# Side-chain replacements in a minibinder for an actinomycete RNA-binding protein

The starting design is a 67-residue minibinder that lays a strand and a helix against an RNA-binding protein from Actinomycetes.

Target sequence, possibly one domain of the protein: MNDYSWPAHGDRLAERAAQCWPDTLSTLPIGSRVTGEVIGRRRFGVFVRINEAPGAMGLAELTSMPRDATLPAVGTAVQGTVIEHAAHNHQVRLRLLPR

Starting design: MSLFERIIEEVKKKYNVPKDKKMEVLGLAYADIGEVDVSVKTEEGEEHYVLPVEEMEEILDKYLASQ

Co-folded model of the target and the binder:
């Protein structure tokens, strides 16, 4: 069985991300180090709940990971750096650290 | 051909965008259940296109097979 899934309640998470967007921008400037948990996993990347801004939706694209990295499974604790604010979708793009 | 170039080709095909329009992927995001937003830089600014996740993952599969 393939372990790929959208984040549970993704539409509600996206709504909350929009509601929290101004706070997210101030809390998570580009370059910030964050910790979080993988809450969804697709072939193109993982969705992350960010501990430092629990209302935000993070996305770590495959292209933002080391070439040989395996996408972490849902439930995995991760660390990363904020690399972009996707304002149109109210999402934070992350580069995940190894380990 | 890069993954982002492949994404642009599929966006142009799906949305009937002229082949010679200059477009560069800025990134991906959640659009809705089963849908991915592709943020694109163009001469007019930032534009957004939506692809079903299955189509995005098929593009990725073709890219990986070509590496």
């Amino acid at each position: 069985m393939n372990d790929y899934s959208w984040p549970a309640h993704g539409d509600r998470l996206a709504e909350r991300a929009a509601q929290c967007w101004p706070d997210t921008l101030s809390t998570l400037p580009i370059g910030s180090r964050v910790t979080g948990e993988v809450i969804g996993r697709r072939r193109f990347g993982v969705f992350v709940r960010i501990n430092e801004a629990p209302g935000a939706m993070g996305l770590a694209e495959l292209t933002s990971m080391p070439r040989d990295a395996t996408l972490p499974a849902v439930g995995t604790a991760v660390q990363g750096t904020v690399i972009e604010h996707a304002a149109h979708n109210h999402q934070v793009r992350l580069r995940l650290l190894p380990r | 051909m890069s993954l982002f170039e492949r994404i642009i080709e599929e966006v142009k095909k799906k949305y009937n965008v002229p082949k010679d329009k200059k477009m560069e992927v800025l990134g991906l995001a959640y659009a809705d259940i089963g849908e991915v937003d592709v943020s694109v830089k163009t001469e007019e600014g930032e534009e957004h296109y939506v692809l079903p996740v299955e189509e995005m993952e098929e593009i990725l599969d073709k890219y990986l097979a070509s590496q």

All structures and binding effects here are computed, and none is measured.

The binder's first strand makes backbone hydrogen bonds from L28 to target E61 and R93, and from Y30 to target N89 and Q91. Along its second helix, V53, M56 and L60 cover a nonpolar surface formed by target W6, F44 and L62, while E57 and D61 form salt bridges with target R42 and R43. Each design below is compared with the reference, the best design up to that point, beginning with this one.

## L3->F + F4->Y

With L3->F + F4->Y, the predicted association with the target improves greatly. Both positions lie in the binder's first helix. L3 only grazes target T63, whereas F3 rests against it. Position 4 trades its own contact with T63 for a hydrogen bond to target E61, which tyrosine's hydroxyl makes possible. The rings appear to divide packing and polar work between them, though neither can be credited alone. This design becomes the reference.

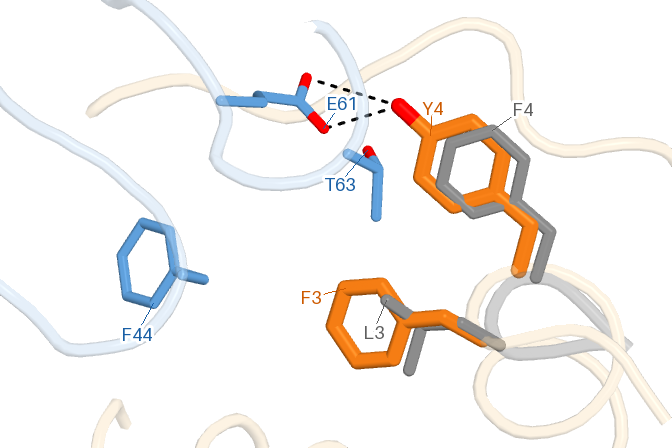
L3->F + F4->Y beside target F44, E61 and T63, with old side chains gray, new ones orange and target residues blue. In every panel, a dashed line is a polar contact in that particular model; the description keeps to bonds found in a majority of the models.

## A31->L

The A31->L variant shows sharply reduced binding in the prediction. In the first strand, A31 sits at the edge of contact with target N89. With leucine, the binder has no reliable placement, perhaps because a branched side chain cannot fit where the strand approaches the target. Alanine stays.

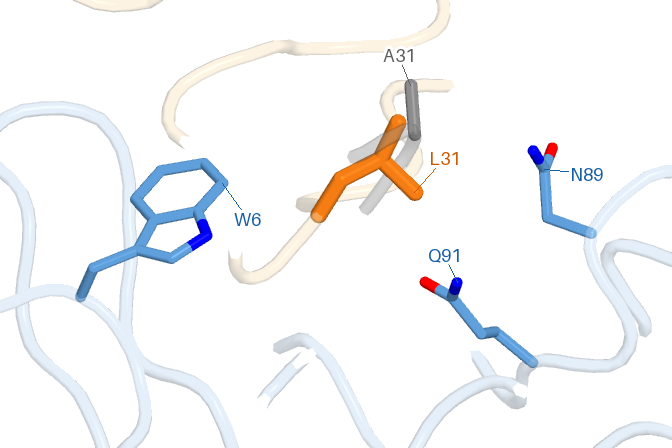
A31->L laid onto the reference pose, near target W6, N89 and Q91.

## D32->H + E57->K

For D32->H + E57->K, predicted binding goes down steeply. Binder D32, in the first strand, only brushes target W6, but E57 pairs with target R42 and hydrogen-bonds to the backbone of R43. The variant yields no trustworthy complex. A lysine facing two arginines suggests charge repulsion, although the histidine may contribute too. Neither replacement is kept.

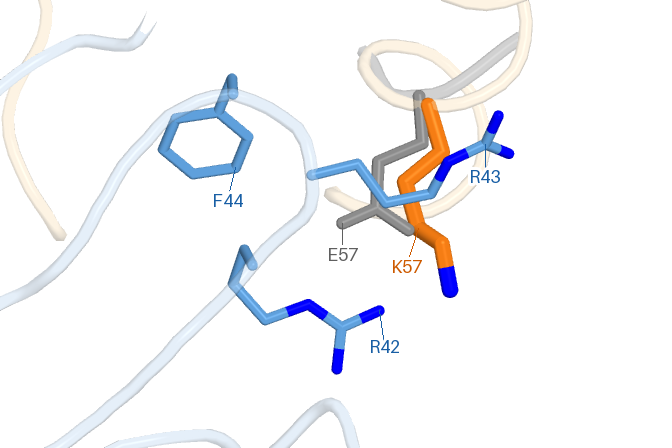
E57->K laid onto the reference pose, near target R42, R43 and F44.

## I33->Y + V53->K

If the binder is given I33->Y + V53->K, it is expected to bind much worse. Its loop residue I33 touches target D11, and V53 nestles against target W6, R42 and F44. After the change, no dependable arrangement emerges. Lysine plausibly suits a site of aromatic rings and arginine poorly, but its effect cannot be separated from that of the bulky tyrosine. The reference stands.

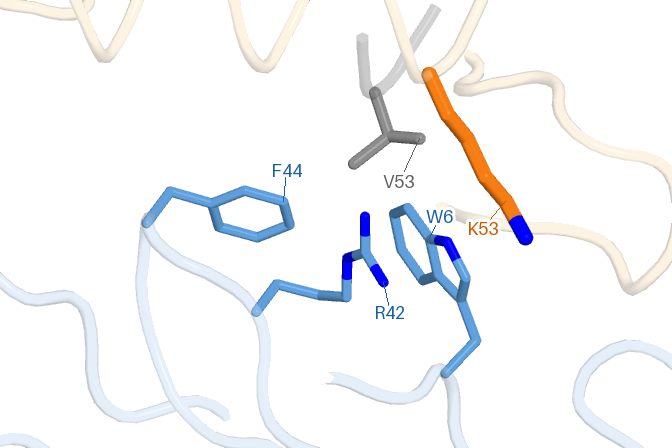
V53->K with target W6, R42 and F44.

## L28->Y + L60->Q

With the reference as the baseline, L28->Y + L60->Q greatly lowers predicted affinity. Binder L28 lies against target F44 and E61, and L60 against target R43 and L62. The variant cannot be placed with confidence. Both replacements bring polar groups to sites held by leucine, which may spoil the packing, and either could be responsible. Both are dropped.

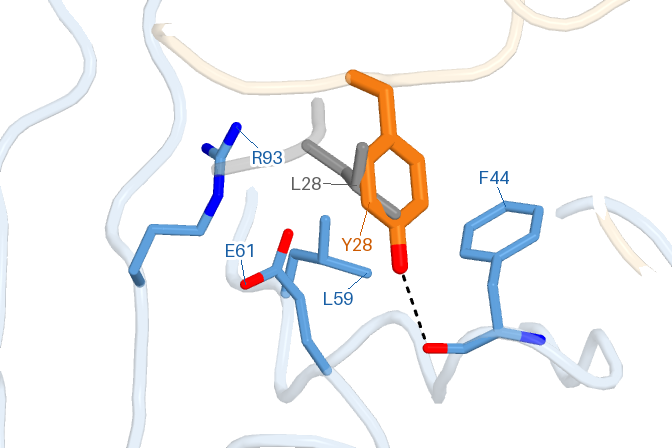
L28->Y with target F44, L59, E61 and R93.

## E57->Y

Assuming the binder acquires E57->Y, the complex is predicted to be far less stable. Tyrosine cannot reproduce glutamate's salt bridge to target R42, and the binder's position becomes uncertain. Here position 57 changes alone, so it can be damaged without reversing its charge. The lost acid, the added bulk or both may be the cause. E57 stays.

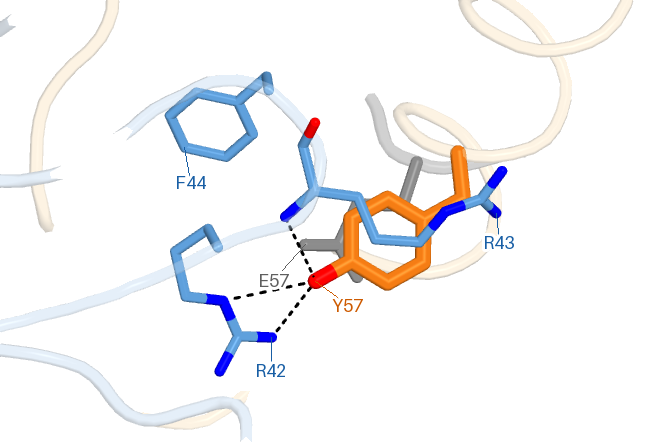
E57->Y with target R42, R43 and F44.

## D32->G

With D32->G, the modelled association becomes much stronger. The binder's aspartate skims target W6, and glycine skims W6 and D11. Some contacts even disappear: binder Y30 loses its backbone hydrogen bond to target N89, V53 its packing on target R42, and E57 its bond to the target R43 backbone.

The contacts therefore do not explain the gain. Removing an acid near target D11 may relieve repulsion, or glycine may let the strand turn more easily into the following loop. This design becomes the reference.

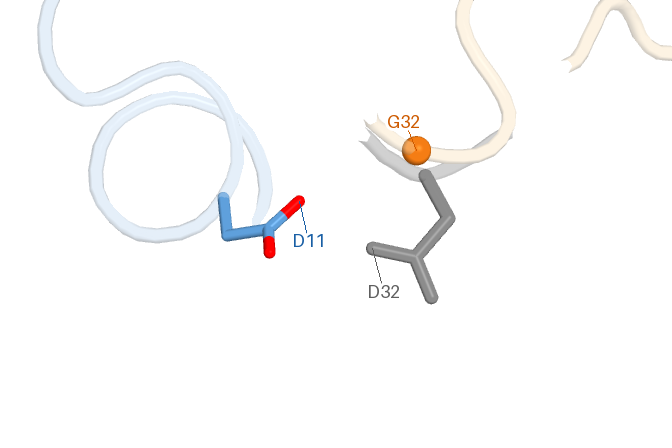
D32->G with target D11.

## L60->Y

The L60->Y variant shows much weaker predicted binding. Tyrosine touches the same target residues as leucine, R43 and L62, but other contacts rearrange. Binder F3 moves from target T63 to F44, I33 moves from target W6 to D11, and E57 regains its bond to the target R43 backbone. The large ring may force the helix to sit differently, and it is not kept.

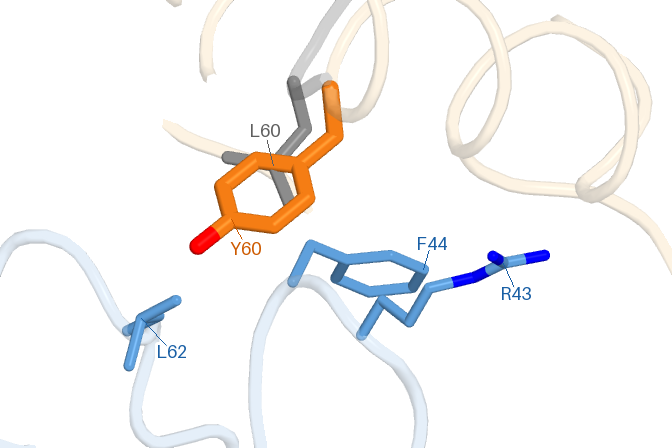
L60->Y with target R43, F44 and L62.

## H48->F

For H48->F, predicted binding stays about where it is. In the binder's third strand, either ring leans on target H88, suggesting that histidine's polar atoms matter little here. Binder D37 gains a hydrogen bond to target N89 without evident benefit. The reference is unchanged.

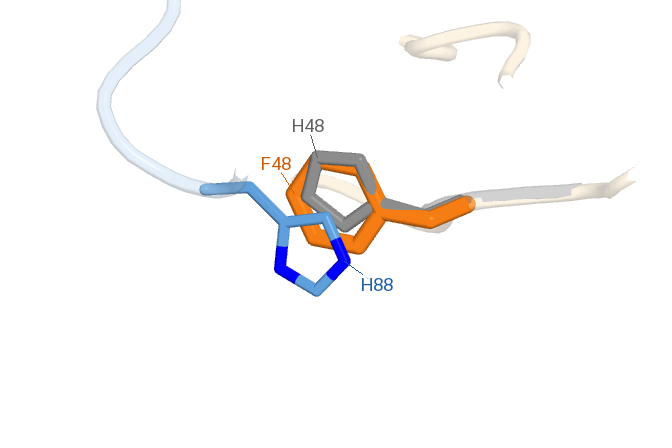
H48->F with target H88.

## L28->F

If the binder is given L28->F, it is expected to bind about as well as before. Phenylalanine keeps leucine's packing on target F44 and E61 and its backbone bond to E61, and adds one to target R93. Binder E57 and L60 also reach target F44. An aromatic ring thus seems to fit, but more contacts need not mean a better design. L28 stays.

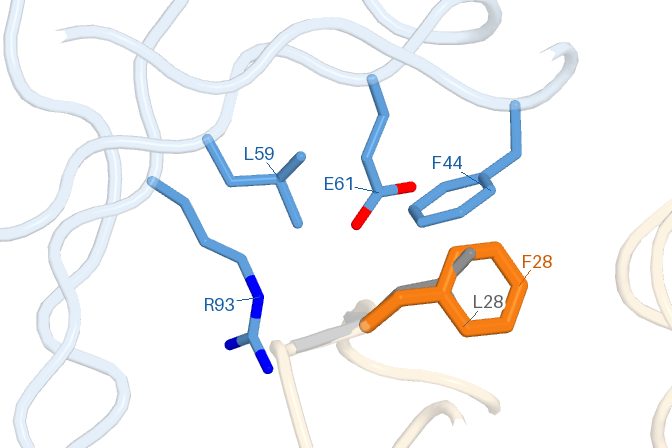
L28->F with target F44, L59, E61 and R93.

## D37->Y + V53->M

Relative to the reference, D37->Y + V53->M lowers computed affinity severely. Binder D37, in the second strand, meets target N89, while V53 sits against target W6 and F44. Enlarging both leaves no convincing bound structure. Crowding is a reasonable guess, though this pair cannot show at which site. Neither is carried forward.

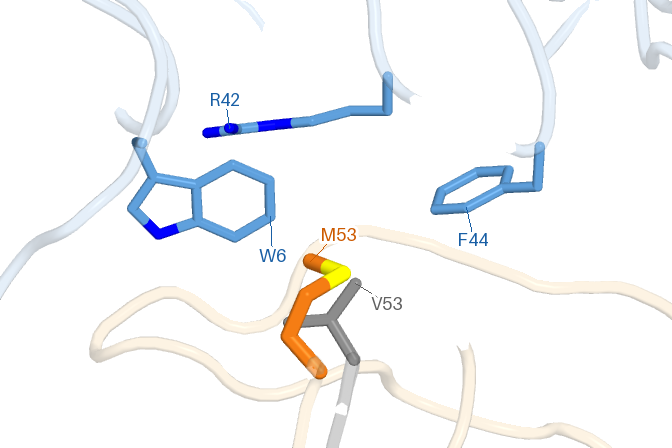
V53->M with target W6, R42 and F44.

## D37->S

Assuming the binder acquires D37->S, the modelled complex is about as stable as before. Serine hydrogen-bonds to target N89, where aspartate simply rests against it. The negative charge seems dispensable when a small polar side chain takes its place. The reference keeps D37.

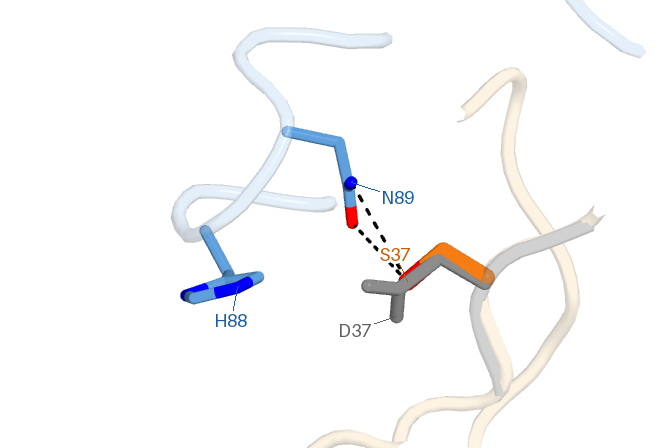
D37->S with target H88 and N89.

## H48->Y

With H48->Y, the predicted association seems to hold. Tyrosine lies against target H88 as histidine does, and binder D37 again gains a hydrogen bond to target N89. Histidine, phenylalanine and tyrosine appear to offer an equally useful flat surface, so H48 remains.

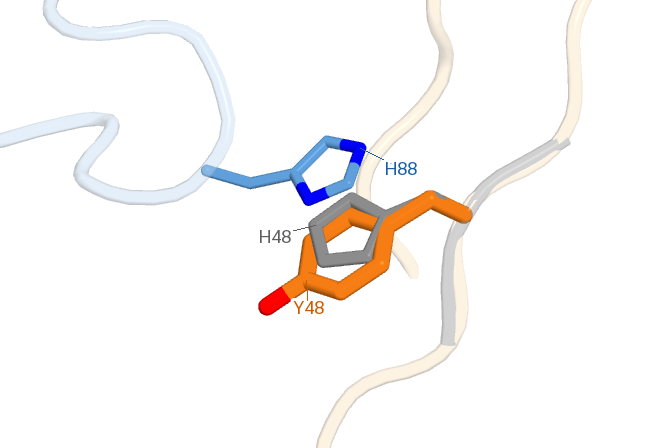
H48->Y with target H88.

## Q67->R

The Q67->R variant shows essentially unchanged binding in the prediction. The binder's terminal glutamine hardly reaches the target's R67. Arginine packs against that residue and hydrogen-bonds to its backbone, but also brings two positive charges together. These effects may cancel, or the chain end may matter little. Glutamine stays.

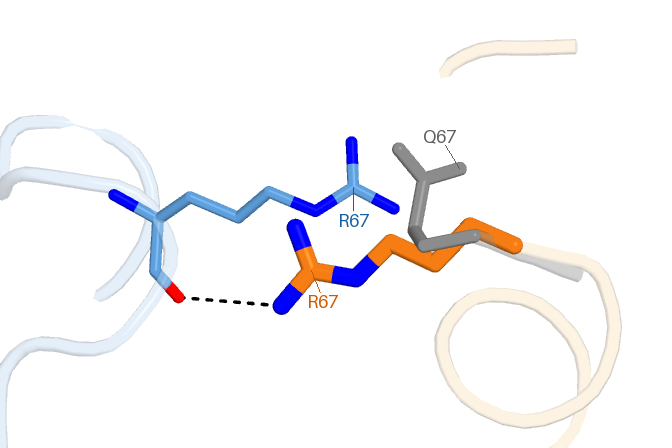
Binder Q67->R with the target's R67.

## L60->V

Against the reference, L60->V raises predicted affinity. Valine keeps leucine's contacts with target R43 and L62 and adds F44, while binder Y63 settles onto target L62 and T63. A shorter nonpolar side chain may let the helix lie closer, which also fits the poor result with tyrosine and with the pair containing polar glutamine. This design becomes the reference.

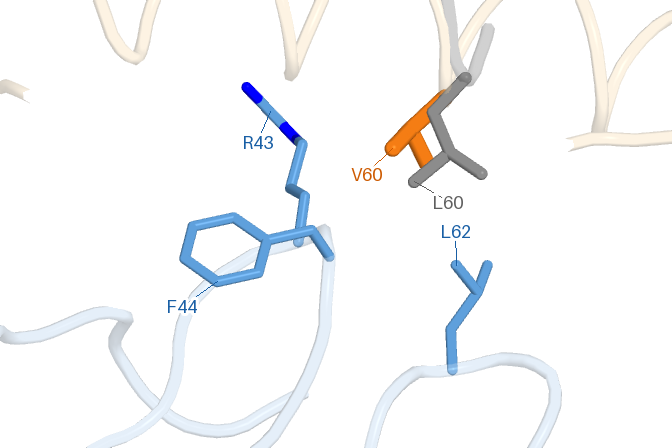
L60->V with target R43, F44 and L62.

## F3->W + F4-site Y4->R

Assuming the binder acquires F3->W + Y4->R, the complex is expected to be much less stable. W3 keeps the contact with target T63, reaches F44 and hydrogen-bonds to E61. R4 replaces tyrosine's hydrogen bond and packing on target E61 with a salt bridge. These contacts look favorable and do not account for the loss, though burying charge or fitting the larger ring could carry a cost. F3 and Y4 stay.

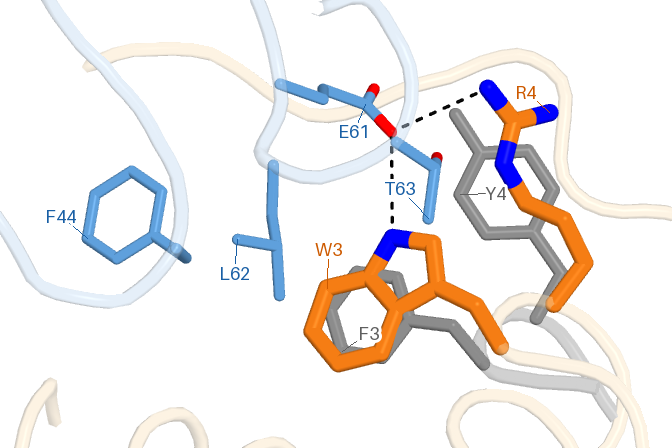
F3->W + Y4->R with target F44, E61, L62 and T63.

## Y30->N

With Y30->N, the predicted association deteriorates badly. Binder Y30 fills a pocket lined by target W6, G10, A14, F47 and M57, and hydrogen-bonds to D11. Asparagine retains only the W6 contact. The binder shifts, with L28 leaving target E61 and L26 replacing G27 as a backbone partner of target R93. The tyrosine probably anchors the whole strand, and it is retained.

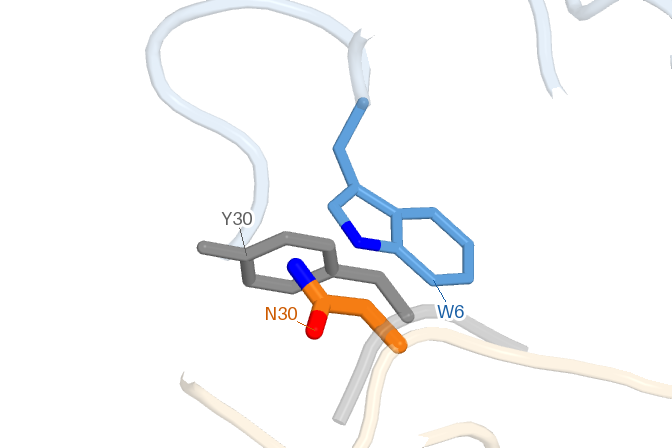
Y30->N near target W6, with the old binder laid onto the new pose.

## What the predictions favor at this target

The best design overall carries L3->F + F4->Y + D32->G + L60->V and is predicted to bind far better than the start.

Final design: MSFYERIIEEVKKKYNVPKDKKMEVLGLAYAGIGEVDVSVKTEEGEEHYVLPVEEMEEIVDKYLASQ

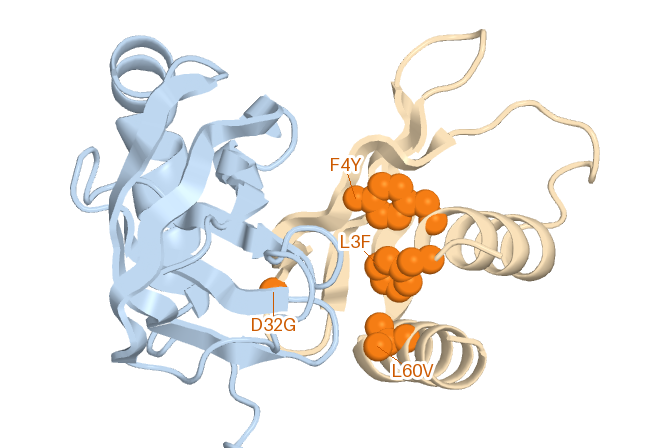
The final complex, with the target pale blue, the binder pale orange and side chains that differ from the start as orange spheres.

The predictions favor a binder strand whose backbone bonds to target E61, Q91 and R93, with tyrosine at binder position 30 filling the neighboring pocket. That strand does well with leucine or phenylalanine at 28, alanine at 31 and glycine at 32. In the first helix, F3 and Y4 are favored as a pair beside target T63 and E61.

The second helix does best with compact nonpolar side chains, V53 and V60, around target F44, and with glutamate at 57 facing target R42. Binder M56 and D61 also contact this patch but are untested. Position 48 accepts several rings, 37 accepts serine and 67 accepts arginine, all without clear gain.

The predictions argue against shrinking Y30, giving up the acid at 57, or adding bulk at 31 or 60. Long or charged residues at 53 and the W3 and R4 combination also look unfavorable, although that evidence comes only from paired replacements.